Q: The target is a type II toxin-antitoxin system PemK/MazF family toxin from Thomasclavelia ramosa: MNIKRGEVYYINIENKTNHIQNGHRPYLIVSNNKCNEYSPTLLAVALTTKLKRLEMPTHVEINDLKVKSMALCEQIFTVSRDDICDENYMGTISNKTLHKINIALIESLGIID

The starting binder is a nanobody, numbered sequentially along its chain: QVQLQESGGGLVQPGGSLRLSCAASGRLSSRYYVSWFRQAPGKEREFVAVASSTLGSAFYADSVQGRFTVSRDDAKNTVYLQMNSLKPEDTAVYYCAISELSGGKPPKEYWGQGTQVTVSS

A model of the two together, with the target as the first chain:
């Protein structure tokens, strides 16, 4: 199974806090493709259909999928490769949207201050 | 509306230097990121560099680290990419992009049209 950066899958991730997305939800793969090819764990950000607080620099509107969504780039998860299934594939975002995701991740992680 | 214009490309021999400019027409907020990308013939567009509007730090692709530097001239509303020790593999069309982070409004993204850099012996 070839998982690529920019692909979106339904994945079930359990969390116990009020401010973190829970349950079976769409996630956008953001780990690099060498990690995606070889690592048992990948990095993903949560997606939501609730388009609130779009002015936040860590929120990215996604129009490239069947359902309009928003990526929450402040919510970065480690996911197991075993939890990612081809049948749960939802699509791949465009390169322009992926660049917006990259900027939002830089902002979220404070990599450039 | 902000428009971007790249300039400073050209033909240079290996080991030479060029400085690319990305001039913004219009006013930008106090917070933005500038990114540089390049695309060689027959290849996908690749990341070169990214810096914040404060230029406190920047991140560079491994292939250009130590050779390329991003800088800014606030008076001219212009961002620069200084390219030193150029190699034939640096041959590409170079693009700048600005991601403007506006409080109270969704972030906006602007792209330039590109400038050609050719490194040839």
């Amino acid at each position: 199974m070839n998982i690529k950066r920019g692909e979106v899958y339904y994945i079930n991730i359990e969390n116990k806090t009020n401010h973190i997305q829970n349950g079976h939800r769409p996630y956008l793969i953001v780990s690099n493709n060498k990690c995606n090819e070889y690592s048992p764990t990948l990095l993903a950000v949560a997606l939501t259909t609730k388009l609130k607080r779009l002015e936040m620099p860590t929120h990215v509107e996604i129009n490239d999928l069947k359902v309009k969504s928003m990526a929450l780039c402040e919510q970065i998860f480690t996911v197991s490769r075993d939890d990612i299934c081809d049948e749960n594939y939802m699509g791949t975002i465009s390169n322009k949207t992926l660049h917006k995701i990259n900027i939002a991740l830089i902002e979220s992680l404070g990599i450039i201050d | 509306q902000v428009q971007l214009q790249e300039s400073g490309g050209g033909l240079v021999q290996p080991g030479g230097s060029l400085r690319l400019s990305c001039a913004a027409s219009g006013r930008l907020s106090s917070r933005y990121y500038v990114s540089w990308f390049r695309q060689a013939p027959g290849k996908e567009r690749e990341f070169v560099a990214v810096a914040s509007s404060t230029l406190g730090s920047a991140f560079y692709a491994d292939s250009v680290q130590g050779r390329f530097t991003v800088s800014r001239d606030d008076a001219k509303n212009t961002v620069y990419l200084q390219m030193n020790s150029l190699k034939p593999e640096d041959t590409a069309v170079y693009y700048c992009a600005i991601s403007e982070l506006s409080g109270g409004k969704p972030p906006k993204e602007y792209w330039g049209q590109g400038t050609q850099v050719t490194v040839s012996s």

A: All structures and binding outcomes here are computed, not measured, and may be mistaken.

Q: The binder's Ala58, in CDR2, has no steady target contact. What is your best estimate: does A58V strengthen, weaken or preserve binding?

A: Weakens, by this estimate, so the starting design remains the incumbent. The variant has no reliable docked arrangement, and the contacts don't explain why.

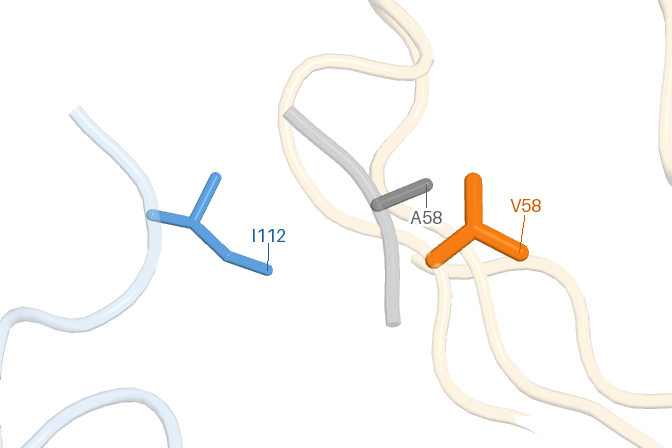
A58V near target Ile112, with the old side chain gray, the new one orange and target residues blue. Throughout, dashed lines are the polar contacts of just the one model drawn; a bond that most other predictions lack is treated as absent in the text.

Q: In CDR2, Thr54 grazes target Asp113; in CDR3, Pro106 rests on target Leu54. True or false: T54S/P106G makes a weaker binder.

A: False; it is predicted to be stronger and becomes the incumbent. Ser54 hydrogen-bonds to target Asp113, while Gly106 and the binder's Gly104 form backbone hydrogen bonds with target Met56. Replacing proline frees a backbone NH and may let the loop settle, though either mutation could be responsible.

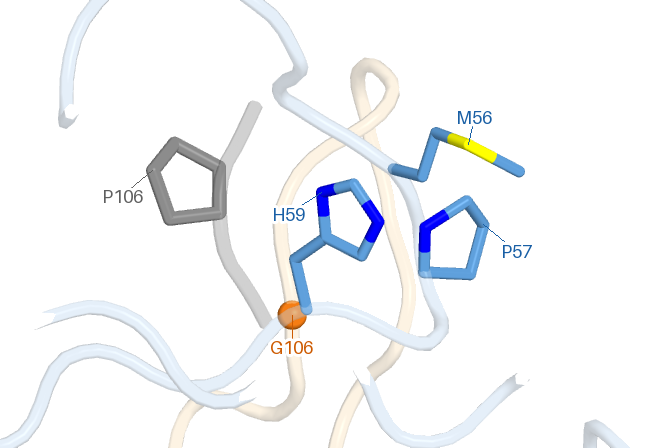
P106G by target Met56, Pro57 and His59, with the old binder laid onto the new pose.

Q: CDR2's Leu55 makes no lasting contact, while CDR3's Glu109 hydrogen-bonds to target His99 and lies against Lys100. Claim: L55F/E109D and the incumbent bind about equally. True or false?

A: False; the variant is predicted to bind better and takes over. Asp109 forms a salt bridge with target Lys100, and Gly106 now bonds to the backbone of target His59. The shorter acid may place its charge better. Phe55 gains no contact, but its share isn't isolated.

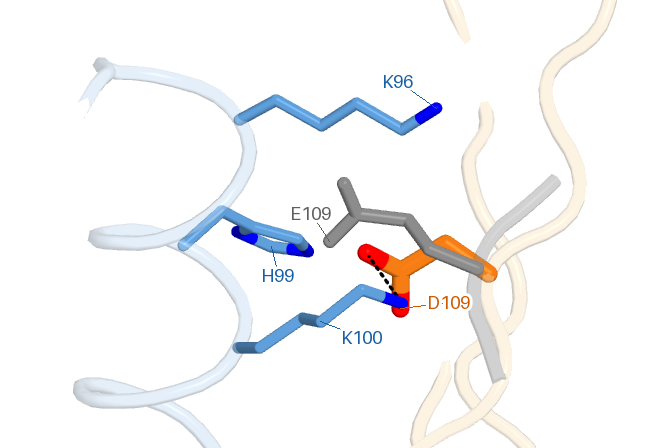
E109D with target Lys96, His99 and Lys100.

Q: CDR1's Arg31 forms a salt bridge with target Glu107, and CDR2's Ser52 touches target Ile112 and hydrogen-bonds to Asp113. Does R31N/S52N weaken or strengthen the association?

A: Neither, as modelled, and the incumbent stays. Asn31 only brushes target Glu107, while Asn52 bonds to the backbone of target Ile112 and Asp113. Those bonds may offset the lost salt bridge.

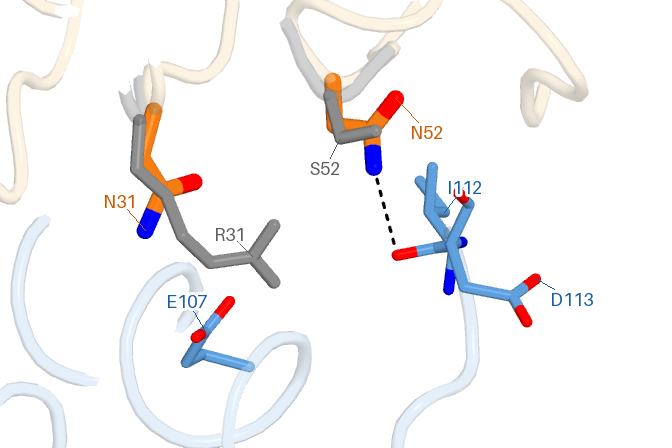
R31N/S52N with target Glu107, Ile112 and Asp113.

Q: If you tried R31V alone, changing that same partner of target Glu107, what would you anticipate?

A: A predicted decline, so it is dropped. Val31 keeps no steady contact. A short, uncharged side chain cannot pair with the acid, and here no second mutation could compensate.

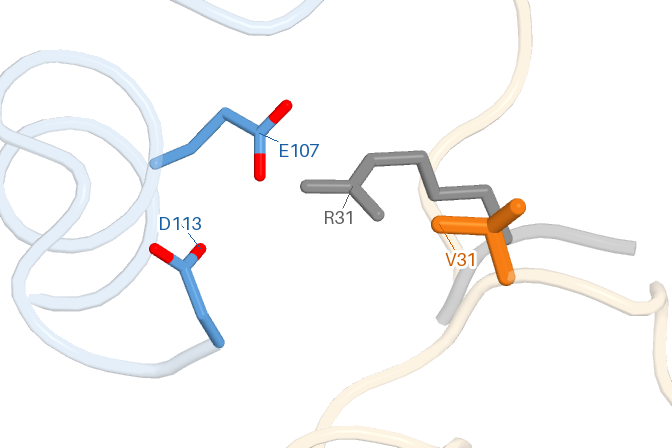
R31V with target Glu107 and Asp113.

Q: The binder's Gly106 bonds backbone to backbone with target His59. Can you tell me whether G106S damages the interface?

A: Yes, predicted binding suffers badly, and the incumbent stands. No convincing complex emerges. Such close backbone contact may leave little room for a side chain, or need a shape that glycine adopts most easily.

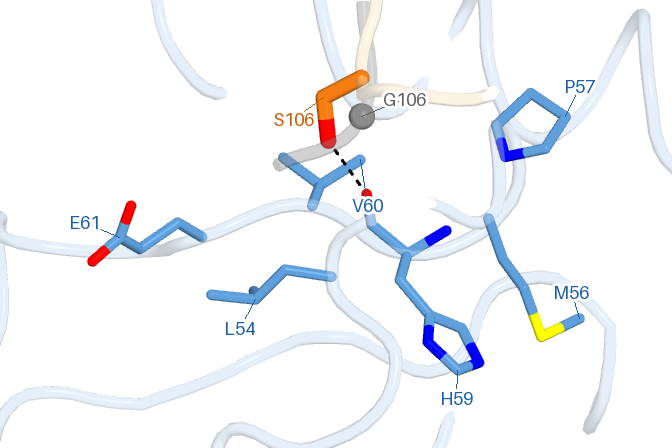
G106S among target Leu54, Met56, Pro57 and His59.

Q: The binder's Ser54 hydrogen-bonds to target Asp113, and CDR3's Leu101 lies against target Pro57 and Glu107. By your best estimate, does S54T/L101G strengthen, weaken or preserve binding?

A: Weakens it greatly, by this estimate, so neither is kept. The binder's placement becomes uncertain. Glycine removes leucine's nonpolar bulk, a plausible cause, but the return to threonine may also cost something.

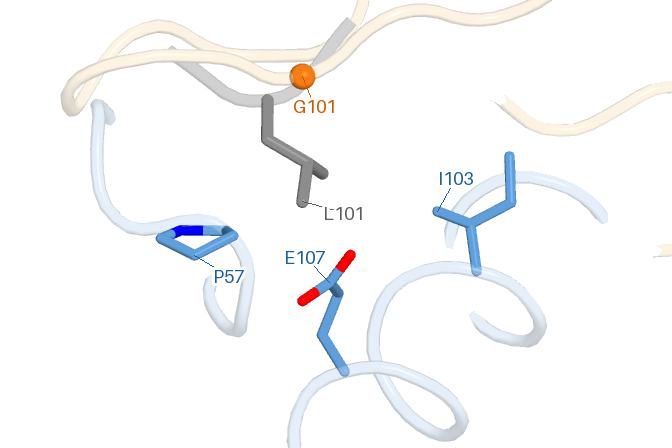
L101G with target Pro57, Ile103 and Glu107.

Q: CDR3's Ser99 hydrogen-bonds to target His99 and touches Ile103. True or false: S99V makes a weaker binder.

A: False; it is computed to be stronger and is the new incumbent. Val99 nestles against target Lys100 and Ile103, whose hydrocarbon surfaces probably suit valine better than serine. The binder's Ser35 takes over bonding to target His99, Pro107 meets target Pro57, and Gly106 switches its backbone bond to target Leu54.

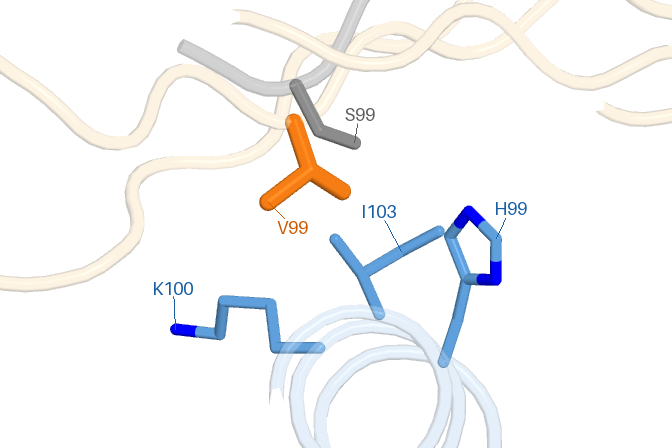
S99V with target His99, Lys100 and Ile103.

Q: The binder's Arg31 now pairs with target Glu107 and Asp113, and Val99 covers target Lys100 and Ile103. Claim: R31Y/V99G binds about as well as the incumbent. True or false?

A: False; it is predicted to bind far worse and is discarded. No dependable binding position is found. Losing both the positive charge and the valine's packing could explain this, in unknown proportions.

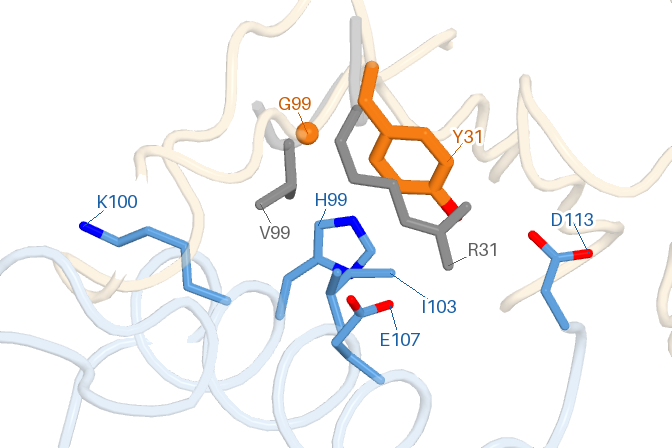
R31Y/V99G laid onto the earlier design's pose, with target Lys100, Ile103, Glu107 and Asp113.

Q: CDR1's Ser35 hydrogen-bonds to target His99, and the binder's Leu101 contacts target Pro57, Ile103 and Glu107. Does S35L/L101Y weaken or strengthen the association?

A: It weakens the modelled association sharply, leaving the incumbent in place. The variant lacks a trustworthy fit. Leu35 cannot make serine's hydrogen bond, and either larger side chain might crowd the interface.

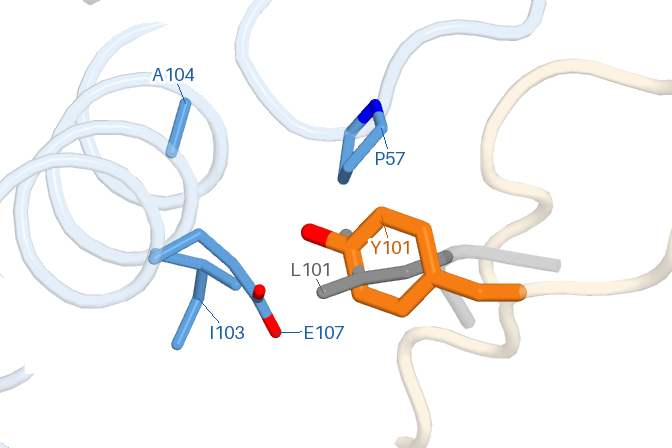
L101Y with target Pro57, Ile103, Ala104 and Glu107.

Q: The binder's Gly106 bonds to the backbone of target Leu54, and Asp109 pairs with target Lys100. What would you anticipate from G106D/D109E?

A: A steep predicted decline, so both are rejected. Asp106 forms a salt bridge with target Lys100 and bonds to the backbone of Glu61, but sits near that residue's negative charge. Glu109 bonds to target His99 and loses its own salt bridge, while the binder's Pro107 leaves target Pro57. Repulsion and a displaced loop may both contribute.

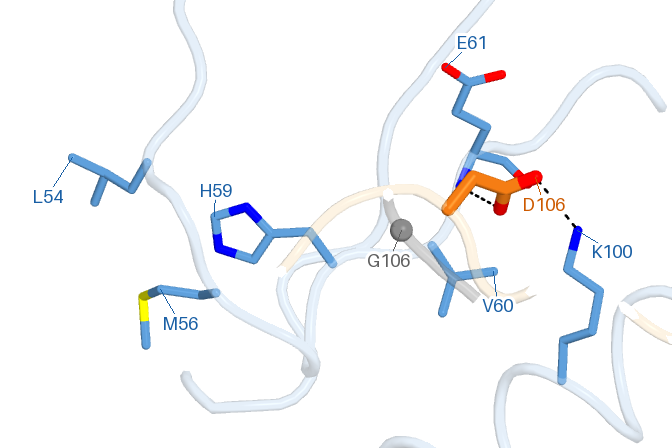
G106D with target Leu54, His59, Glu61 and Lys100.

Q: CDR3's Gly104 skims target Glu55, and Asp109 has its salt bridge to target Lys100. Can you tell me whether G104K/D109Q damages the interface?

A: Yes, binding is expected to suffer greatly, and the incumbent holds. Lys104 only brushes target Leu54 and Glu55. Gln109 bonds to the backbone of target Lys96 but, being neutral, cannot keep the salt bridge. That may be the main cost, although the binder's Ser35 also loses its bond to target His99.

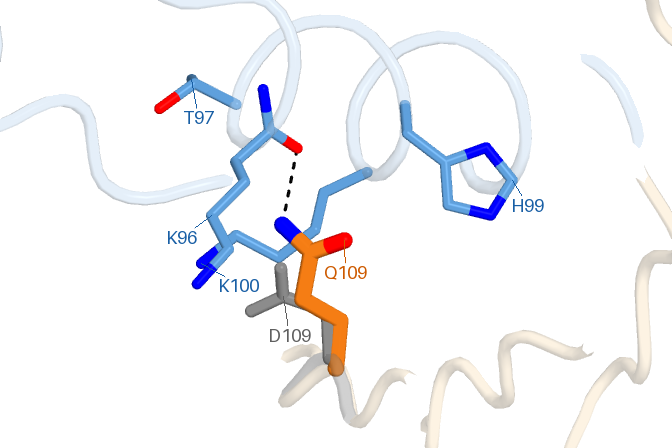
D109Q with target Lys96, His99 and Lys100.

Q: In CDR3, Glu100 has no steady contact and Lys108 just grazes target Lys100. Would you estimate that E100D/K108Q strengthens, weakens or preserves binding?

A: Strengthens, by this estimate, making it the incumbent. Neither new residue holds a target contact, so contacts don't explain the gain. Removing a positive charge near target Lys100 might help, as might a subtle change in loop shape.

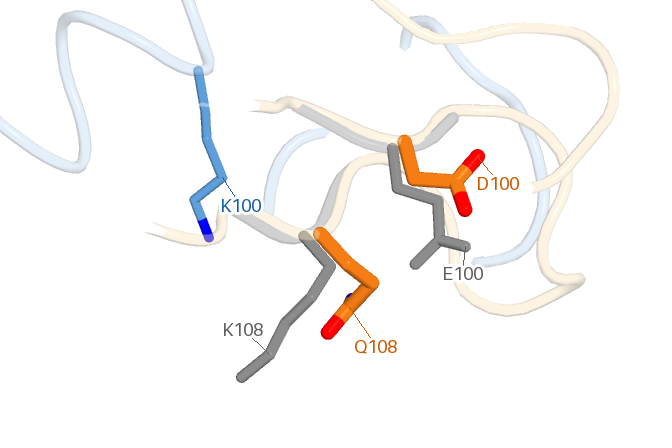
E100D/K108Q with target Lys100.

Q: CDR3's Gly103 has no lasting contact, and Gly104 lightly touches target Glu55. True or false: G103P/G104V makes a weaker binder.

A: True, in the prediction, so it isn't adopted. Both new residues merely skim target Glu55. They may restrict the loop's bend while offering little in return.

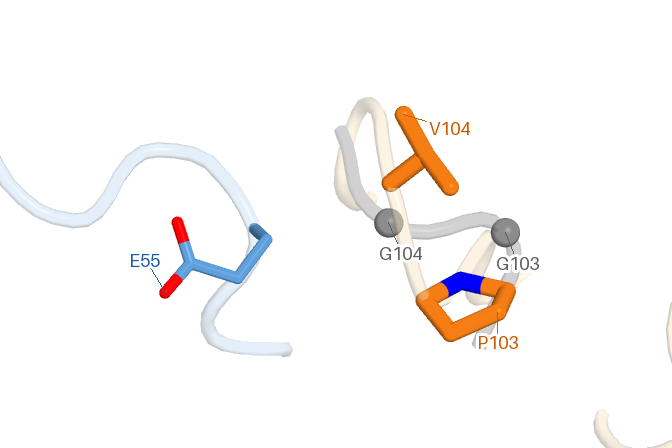
G103P/G104V with target Glu55.

Q: CDR1's Leu28 has no steady contact, and Gly104 still grazes target Glu55. Claim: L28T/G104V and the incumbent bind about equally. True or false?

A: False; the variant is computed to bind worse and is set aside. Thr28 gains no contact. Val104 makes a backbone bond with target Glu55, but the binder's Tyr33 loses its packing against target Glu107. Every variant replacing Gly104 fares worse, suggesting flexibility matters there, though none changes it alone.

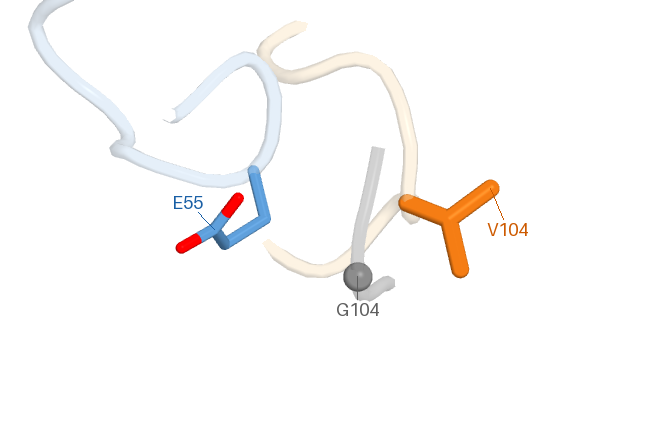
G104V with target Glu55.

Q: CDR2's Ser57 brushes target Ile112. Does S57R weaken or strengthen the association?

A: Neither, by prediction, so the incumbent remains. Arg57 only grazes target Ile111 and Ile112 and finds no charged partner, consistent with a peripheral position.

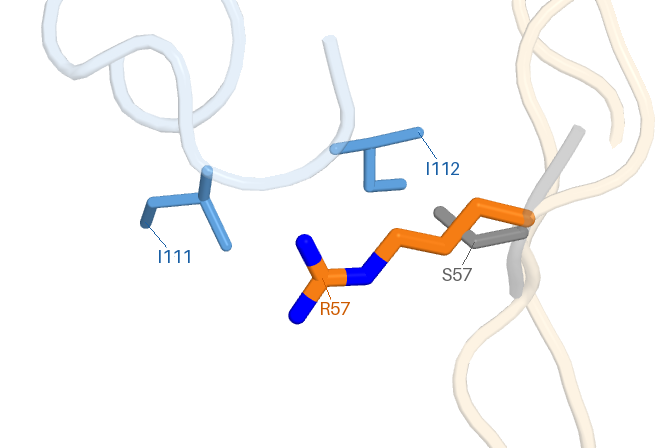
S57R with target Ile111 and Ile112.

Q: Which design is best overall?

A: The one carrying T54S/L55F/S99V/E100D/P106G/K108Q/E109D. It is predicted to bind far better than the start, with a confidently modelled interface.

Its sequence is: QVQLQESGGGLVQPGGSLRLSCAASGRLSSRYYVSWFRQAPGKEREFVAVASSSFGSAFYADSVQGRFTVSRDDAKNTVYLQMNSLKPEDTAVYYCAIVDLSGGKGPQDYWGQGTQVTVSS

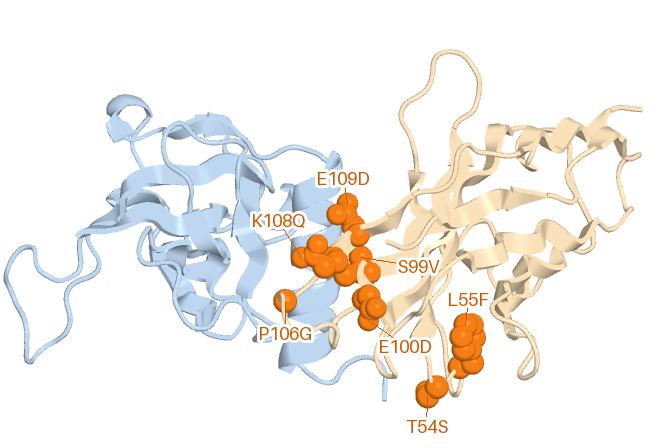
The final complex, with the target pale blue, the binder pale orange and side chains that differ from the start as orange spheres.

Q: What does this target want from a binder?

A: The predictions favor nonpolar cover for the target's Pro57, Ile103, Ile106, Ile111 and Ile112, supplied by the binder's Tyr33, Val50, Phe59, Val99, Leu101 and Pro107. Framework residues Phe37 and Trp111 rest on target His99. Of the packing gains, only valine at binder position 99 is shown by a single mutation.

Around that patch, they favor complementary charges and small hydrogen-bonding side chains. The binder's Arg31 meets target Glu107 and Asp113, and its Asp109 meets target Lys100. Its Ser52 and Ser54 bond to target Asp113, and its Ser35 to target His99. Glycine at binder position 106, and probably 104, appears to let CDR3 lie along the target's backbone.

They disfavor replacing those glycines, removing Arg31's charge without compensation, and valine at binder position 58. With less certainty, because the mutations come in pairs, they also argue against shrinking Val99 or Leu101, enlarging Ser35 or Leu101, lengthening or neutralizing Asp109, and placing an acid beside target Glu61.